Side-chain chemistry of a minibinder against a tautomerase family protein

An arginine, with a long nonpolar stem and a positive tip, projects from a helix of the target, a tautomerase family protein from Gammaproteobacteria. A 63-residue minibinder with two helices lies across this site. Both the structures and the changes in binding described here are computed predictions, not measurements.

Target sequence: MPLLTFDLIEGRTEQEIKTLLDAAHRAVLRAFEVPERDRYQIVHENKAHHMVIDDTGLGLTRSRDLVVVRVYTSPRSEAQKQRFFAILQGELAEHCGLSGDDLMVSIISNQKGDWSFGRGVAQYLTGDL

Starting binder: VKNYWSPLEFALLELAAEAFELADRAERRGESPETVDFFESLGQFFARLRAAAERARQAREAQ

A model of the two together, with the target as the first chain:
Amino acid sequence: MPLLTFDLIEGRTEQEIKTLLDAAHRAVLRAFEVPERDRYQIVHENKAHHMVIDDTGLGLTRSRDLVVVRVYTSPRSEAQKQRFFAILQGELAEHCGLSGDDLMVSIISNQKGDWSFGRGVAQYLTGDL
Amino acid sequence: VKNYWSPLEFALLELAAEAFELADRAERRGESPETVDFFESLGQFFARLRAAAERARQAREAQ
Repeated sequence: MPLLTFDLIEGRTEQEIKTLLDAAHRAVLRAFEVPERDRYQIVHENKAHHMVIDDTGLGLTRSRDLVVVRVYTSPRSEAQKQRFFAILQGELAEHCGLSGDDLMVSIISNQKGDWSFGRGVAQYLTGDL
Repeated sequence: VKNYWSPLEFALLELAAEAFELADRAERRGESPETVDFFESLGQFFARLRAAAERARQAREAQ
């Protein structure tokens, strides 16, 4: 089920965005063990001055390659979330060349009953999923 | 691909991911809190080592 939103600074090519989305989906599959068809991704390309993401006092050097990811999902254990942070960073580093200083991730937990995938039906509550 | 993580950085990542997997399995099996905490701490340790390795490599490349 996870829905991912990606806030990027504009400038990547279509192929670079496709590579990023493919890598992020592999990380979801590896970390959360969901069906391959559970792929829900939205990219927002922003002017640089519309994204203000500081270093959080960690000594990070953010660049124009900055990627901020929000992940909407059913509850996951602390270990599963930490595994996802590690795997996502690795996939983006390997396939997109993304520095660890350029990735910020926030997981927003909700319940399975908070989802409708279409037709105005809550498919997890009806048993259709 | 822009990023040239060293084999050490990828190995440390995989160790972190495995340790967190072991923590999750221990929790699902109802093992002791001490066991779950050990595997979580181990994963966090490897994740911090990977980040440190990246910084050291970047510093060497800037010279």

At the start, binder W5, F10, L13, A17 and F20 follow the target helix from Q82 to E94. Binder E21 forms a salt bridge with that arginine, target R83, and binder E14 forms another with target R30. Each variant is made from and compared with the parent, the best design so far. Residues belong to the binder unless marked as the target's.

1. What does K2R+N3Y+E40R do? It is predicted to weaken binding. In the parent, loop residues K2 and N3 graze the target near G97, while E40, on the second helix, skirts target E78, A79 and Q82. The variant cannot be placed reliably, and these faint contacts do not explain the loss.

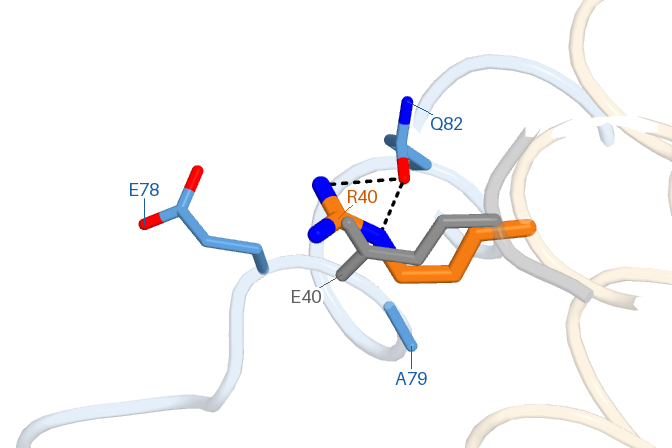
E40R beside target E78, A79 and Q82, with the old side chain gray, the new one orange and target residues blue. Each close-up shows one of several predicted models, with close polar atoms joined by dashes; the text goes by what most predictions agree on, which may be fewer bonds.

2. How does W5Y+A17L+E21D fare? Predicted binding weakens sharply, leaving no dependable pose. The parent's W5 rests on target Q89, G90 and A93, A17 on target I87, and E21 on target R83. A smaller ring at 5 or crowding at 17 could be responsible.

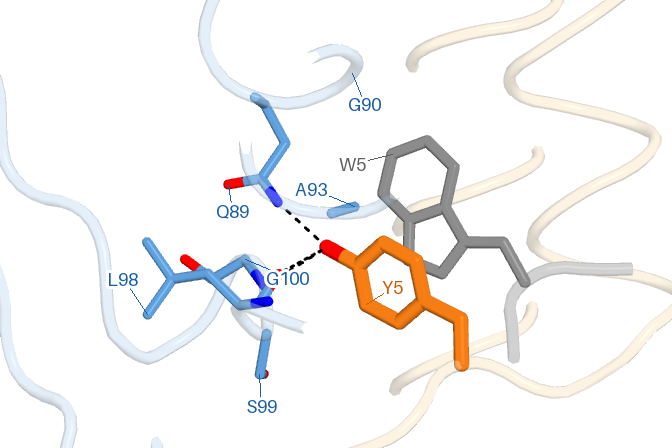
W5Y near target Q89, G90 and A93.

3. What comes of A16T+E21D+E40L? This variant is predicted to strengthen binding and becomes the parent. T16 reaches target A86, which A16 did not, and L40 settles on target A79, a nonpolar patch that probably suits leucine better than glutamate. D21 still lies against target R83, losing the salt bridge but also escaping the like charge of target E33, which now pairs with R28. No mutation can be credited alone.

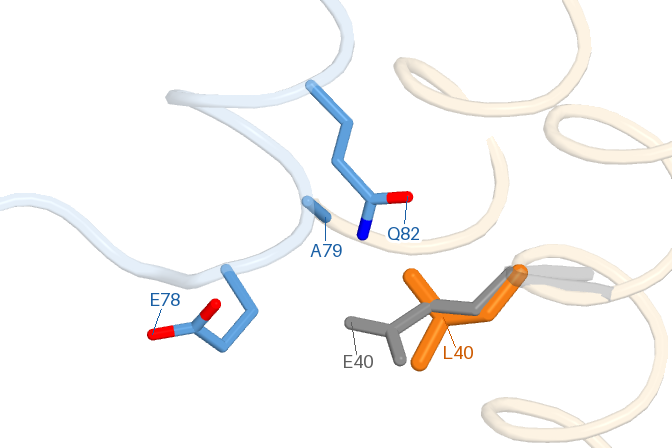
E40L beside target E78, A79 and Q82.

4. What happens with L13K+T16I+A17K? Binding is predicted to weaken greatly, and the binder's placement becomes uncertain. In the parent, these first-helix positions cover target A86, I87 and G90. Burying two lysine charges on that nonpolar surface is probably costly.

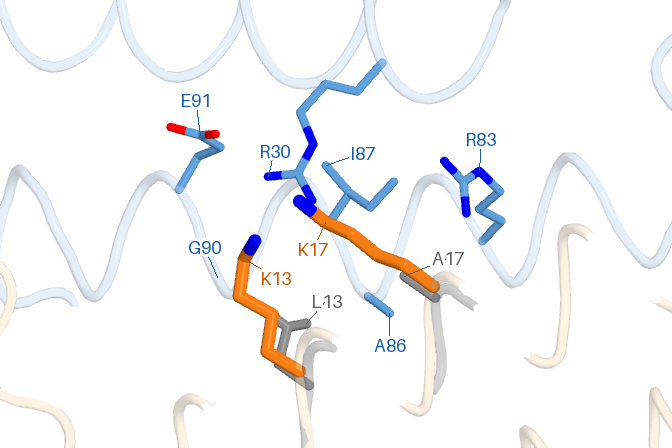
L13K+A17K laid onto the parent's pose, near target R83, A86, I87 and G90.

5. How does N3E+F10H compare? The pair is predicted to weaken binding. N3 hydrogen-bonds to target G97 and S99 in the parent, and F10 leans on target E94; neither replacement keeps a steady contact. W5 also slips off target Q89 and R28 loses its salt bridge, suggesting a wider loosening.

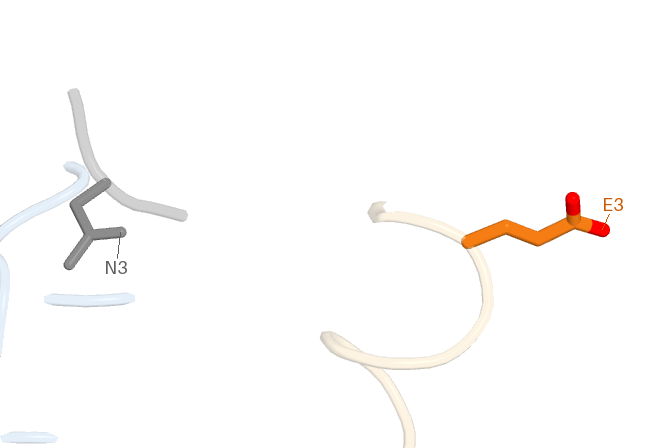
N3E, with the parent laid onto the new pose and no target residue close enough to draw.

6. What follows from E14L+E27Q+L40A? Modelled binding weakens. L14 cannot keep the salt bridge to target R30, and A40 appears too short to reach target A79. Position 27 stays at the fringe of target S77, while D24 leaves target Q80. Any of the lost contacts could contribute.

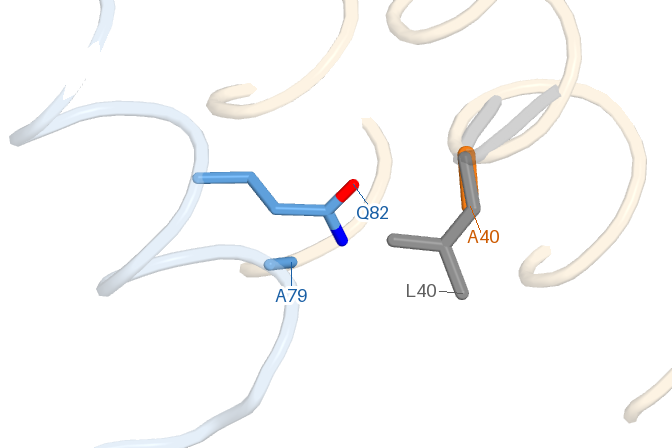
L40A beside target A79 and Q82.

7. What is the effect of Y4F+L13E+E14D? A large weakening of binding is predicted, with no reliable placement. In the parent, Y4 touches target G97, L13 covers target A86 and G90, and E14 pairs with target R30. Glutamate at 13 plausibly pays for shedding water against an uncharged patch.

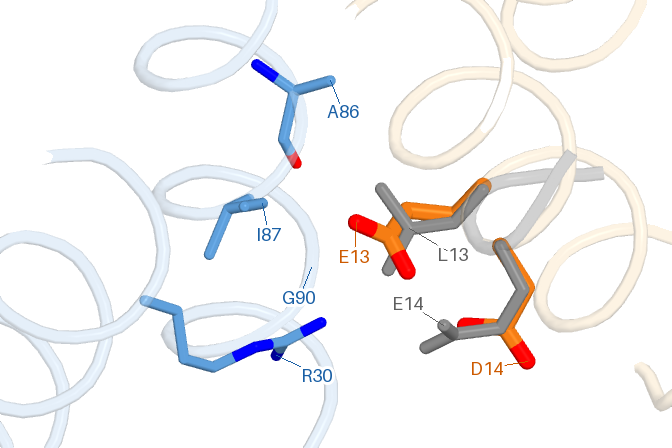
L13E+E14D near target R30, A86, I87 and G90.

8. Where does T16W+D24N+R55N stand? It is predicted to weaken binding severely, and no clear pose emerges. Tryptophan may be too bulky where T16 meets target A86. D24N also alters a residue that hydrogen-bonds to target S77, whereas R55 has no steady contact to lose.

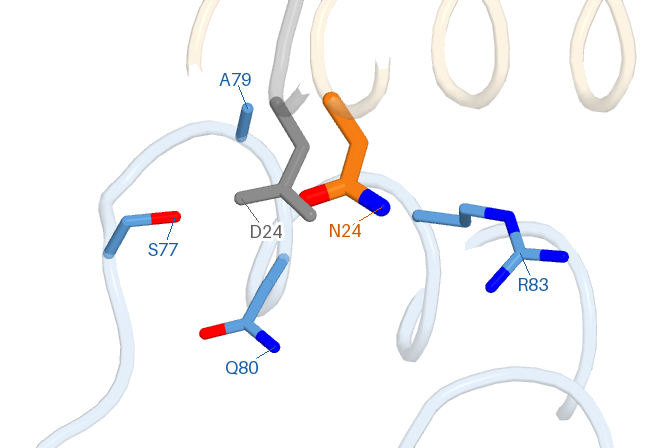
D24N among target S77, A79, Q80 and R83.

9. What about K2F+T16K? Predicted binding is much weaker, and the variant's contacts are uncertain. The parent's K2 only brushes the target, so the likelier cause is a long, charged lysine replacing the compact threonine against target A86.

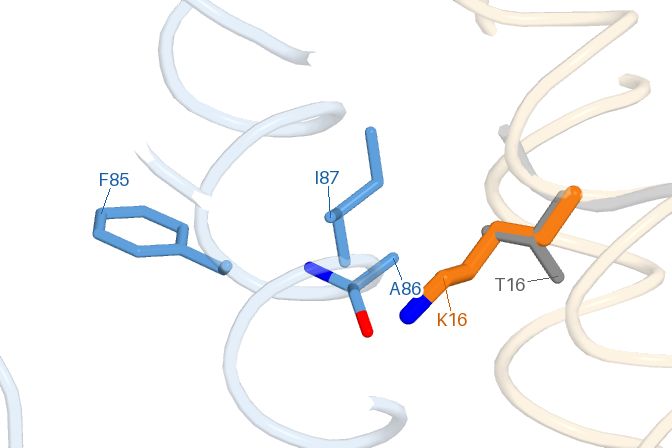
T16K laid onto the parent's pose, near target F85, A86 and I87.

10. How does binding respond to N3S+L13H? It is expected to weaken. S3 keeps the backbone hydrogen bond to target G97 but loses the one to target S99. The more polar H13 holds target G90 while releasing target A86. Elsewhere, E14, T16 and A17 lose contacts, and new polar ones from V1, D21 and E27 apparently do not compensate.

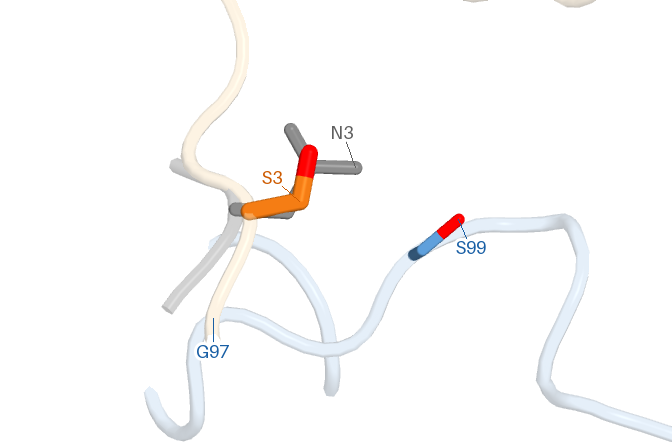
N3S beside target G97 and S99.

11. What does W5I+E14D bring? These mutations are predicted to weaken binding. Where the broad ring of W5 spans target Q89, G90 and A93, isoleucine meets only the last. D14 retains the negative charge but loses target R30, probably because it is one carbon shorter than glutamate.

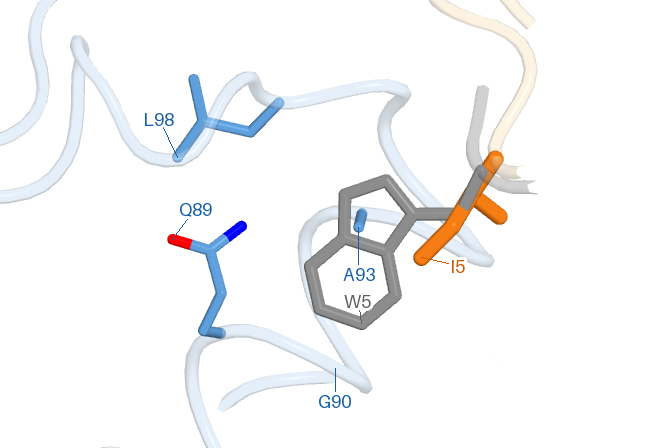
W5I near target Q89, G90, A93 and L98.

12. How does F10W+A17V+D21E turn out? Binding is predicted to strengthen, making this the new parent. W10 keeps target E94 and extends over target G90, whose lack of a side chain leaves room for a ring. V17 packs against target R83 and I87, and E21 restores the salt bridge to target R83. Together these gains seem to outweigh the loss of E14's salt bridge and D24's contacts with target S77 and Q80.

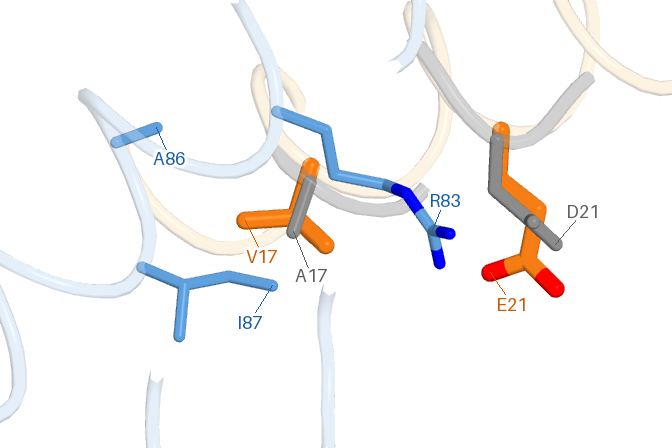
A17V+D21E beside target R83, A86 and I87.

13. What results from F20L+Q58M? The variant is predicted to weaken binding. L20 still meets target Q82 and R83, though presumably with less surface than the ring, and M58 gives up the hydrogen bond to target S99. T16 and V17 also lose some packing, while E21 and D24 gain contacts with target R83.

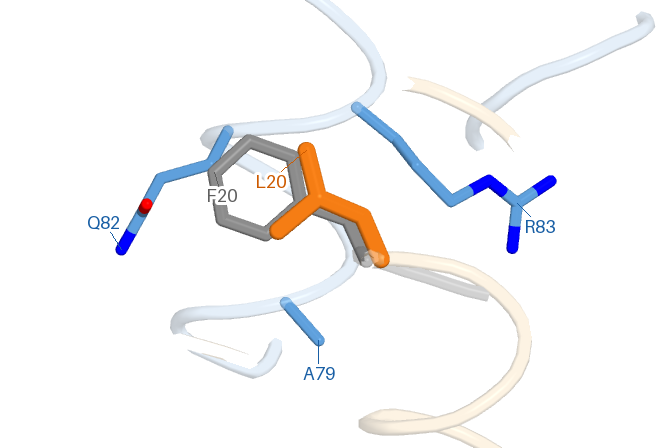
F20L beside target A79, Q82 and R83.

14. What does L13F+R55Q do? It is predicted to strengthen binding, and both mutations pass into the parent. F13 adds target I87 to the contacts with target A86 and G90, although T16 loses its own packing. Q55 only grazes target D101, where R55 had no steady partner. Fuller coverage by the ring is a plausible cause, but it is not tested alone.

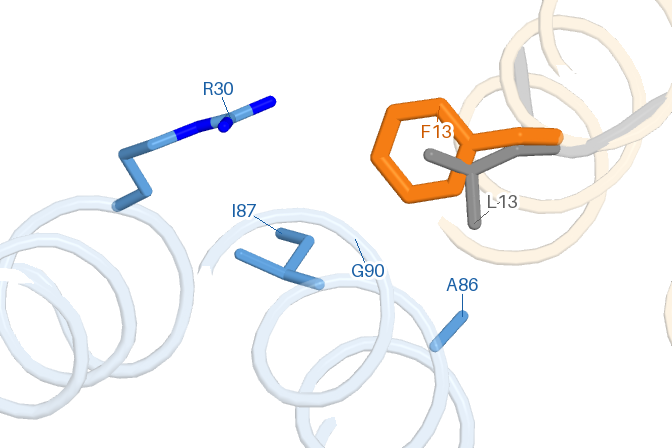
L13F among target R30, A86, I87 and G90.

15. How does F13S+D37Q+Q44R fare? Predicted binding is about unchanged, so the parent stays. S13 surrenders nearly all the ring's packing, while T16 returns to target A86. R44 hydrogen-bonds to target Q82 as Q44 does, and position 37 remains out of contact. The contacts do not fully explain why losing the ring is tolerated.

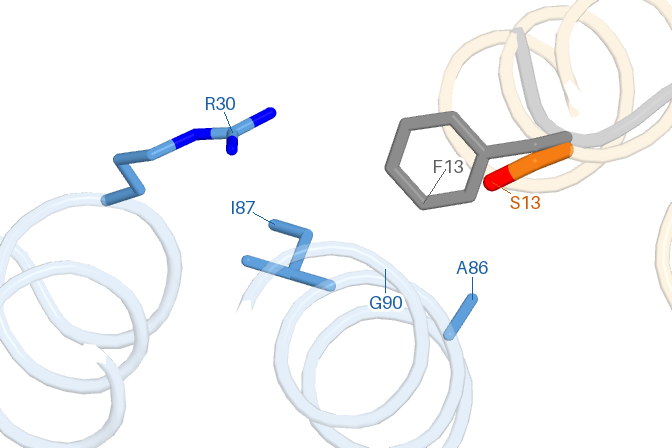
F13S among target R30, A86, I87 and G90.

16. What comes of Y4R+W10F+F13Y? Binding is predicted to stay roughly level, and the parent is kept. R4 and F10 lose the packing made by Y4 and W10, while Y13 retains target I87 and G90 but not A86. A new hydrogen bond from N3 to the backbone of target L98 may offset part of this.

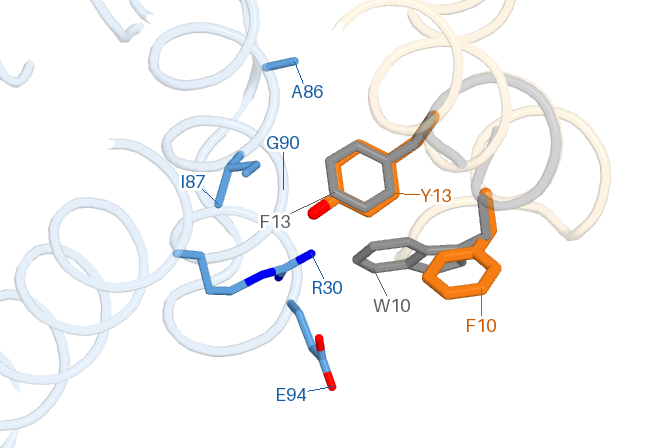
F13Y+W10F near target A86, I87, G90 and E94.

17. What happens with N3S+F13P+R50Y? The combination is predicted to weaken binding drastically, with no trustworthy pose. In the parent, N3 holds target G97 and S99, and R50 just reaches target Q89. Proline lacks the backbone hydrogen that helices use for bonding, so P13 probably distorts the segment facing target A86, I87 and G90.

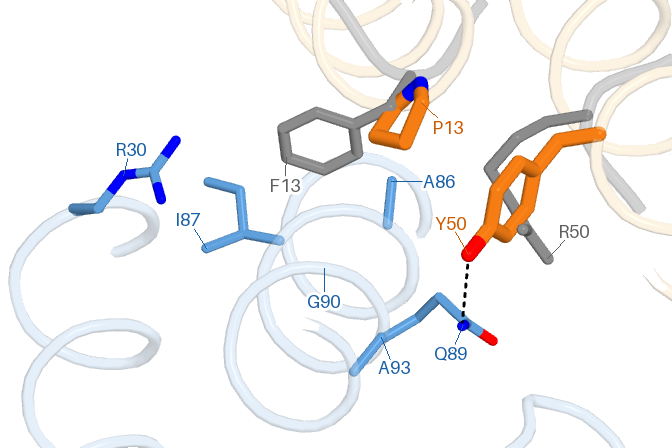
F13P+R50Y near target A86, I87, Q89 and G90.

18. How does W10R+E21Q+R28Y compare? Computed binding weakens steeply. R10 trades the ring's packing for a salt bridge with target E94, Q21 reduces the salt bridge with target R83 to a hydrogen bond, and Y28 loses target E33. The new charge pair seems a poor exchange for what is removed.

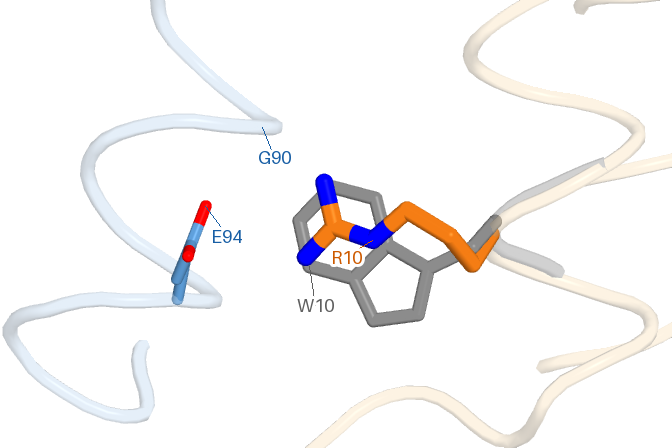
W10R beside target G90 and E94.

The best design is variant 14, which differs from the start by F10W+L13F+A16T+A17V+E40L+R55Q and is predicted to bind far more strongly.

Final binder: VKNYWSPLEWALFELTVEAFELADRAERRGESPETVDFFLSLGQFFARLRAAAEQARQAREAQ

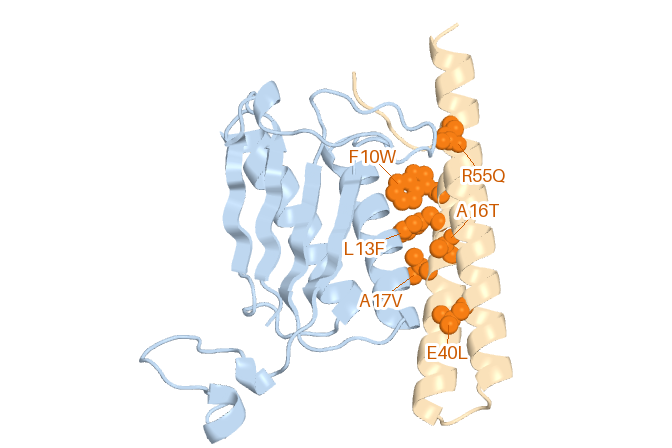
The final complex, with the target pale blue, the binder pale orange and side chains that differ from the start as orange spheres.

The predictions favor a nonpolar stripe along the target helix: tryptophans at 5 and 10 around target G90, phenylalanine at 13 and compact valine at 17 against target I87, and phenylalanine at 20 over target Q82 and R83. Leucine at 40 extends it to target A79. There is some latitude, since variants with serine or tyrosine at 13, or phenylalanine at 10, hold level.

Around that stripe, they favor glutamate at 21 for target R83 and arginine at 28 for target E33. Hydrogen bonds complete the rim, from N3, Q44, E54 and Q58 to target G97, Q82, G100 and S99, respectively.

They disfavor variants with charge at 10, 13, 16 or 17, bulky residues at 16 or 17, a smaller side chain at 5, or proline within the first helix. Because every variant combines mutations, these preferences for single positions remain inferences.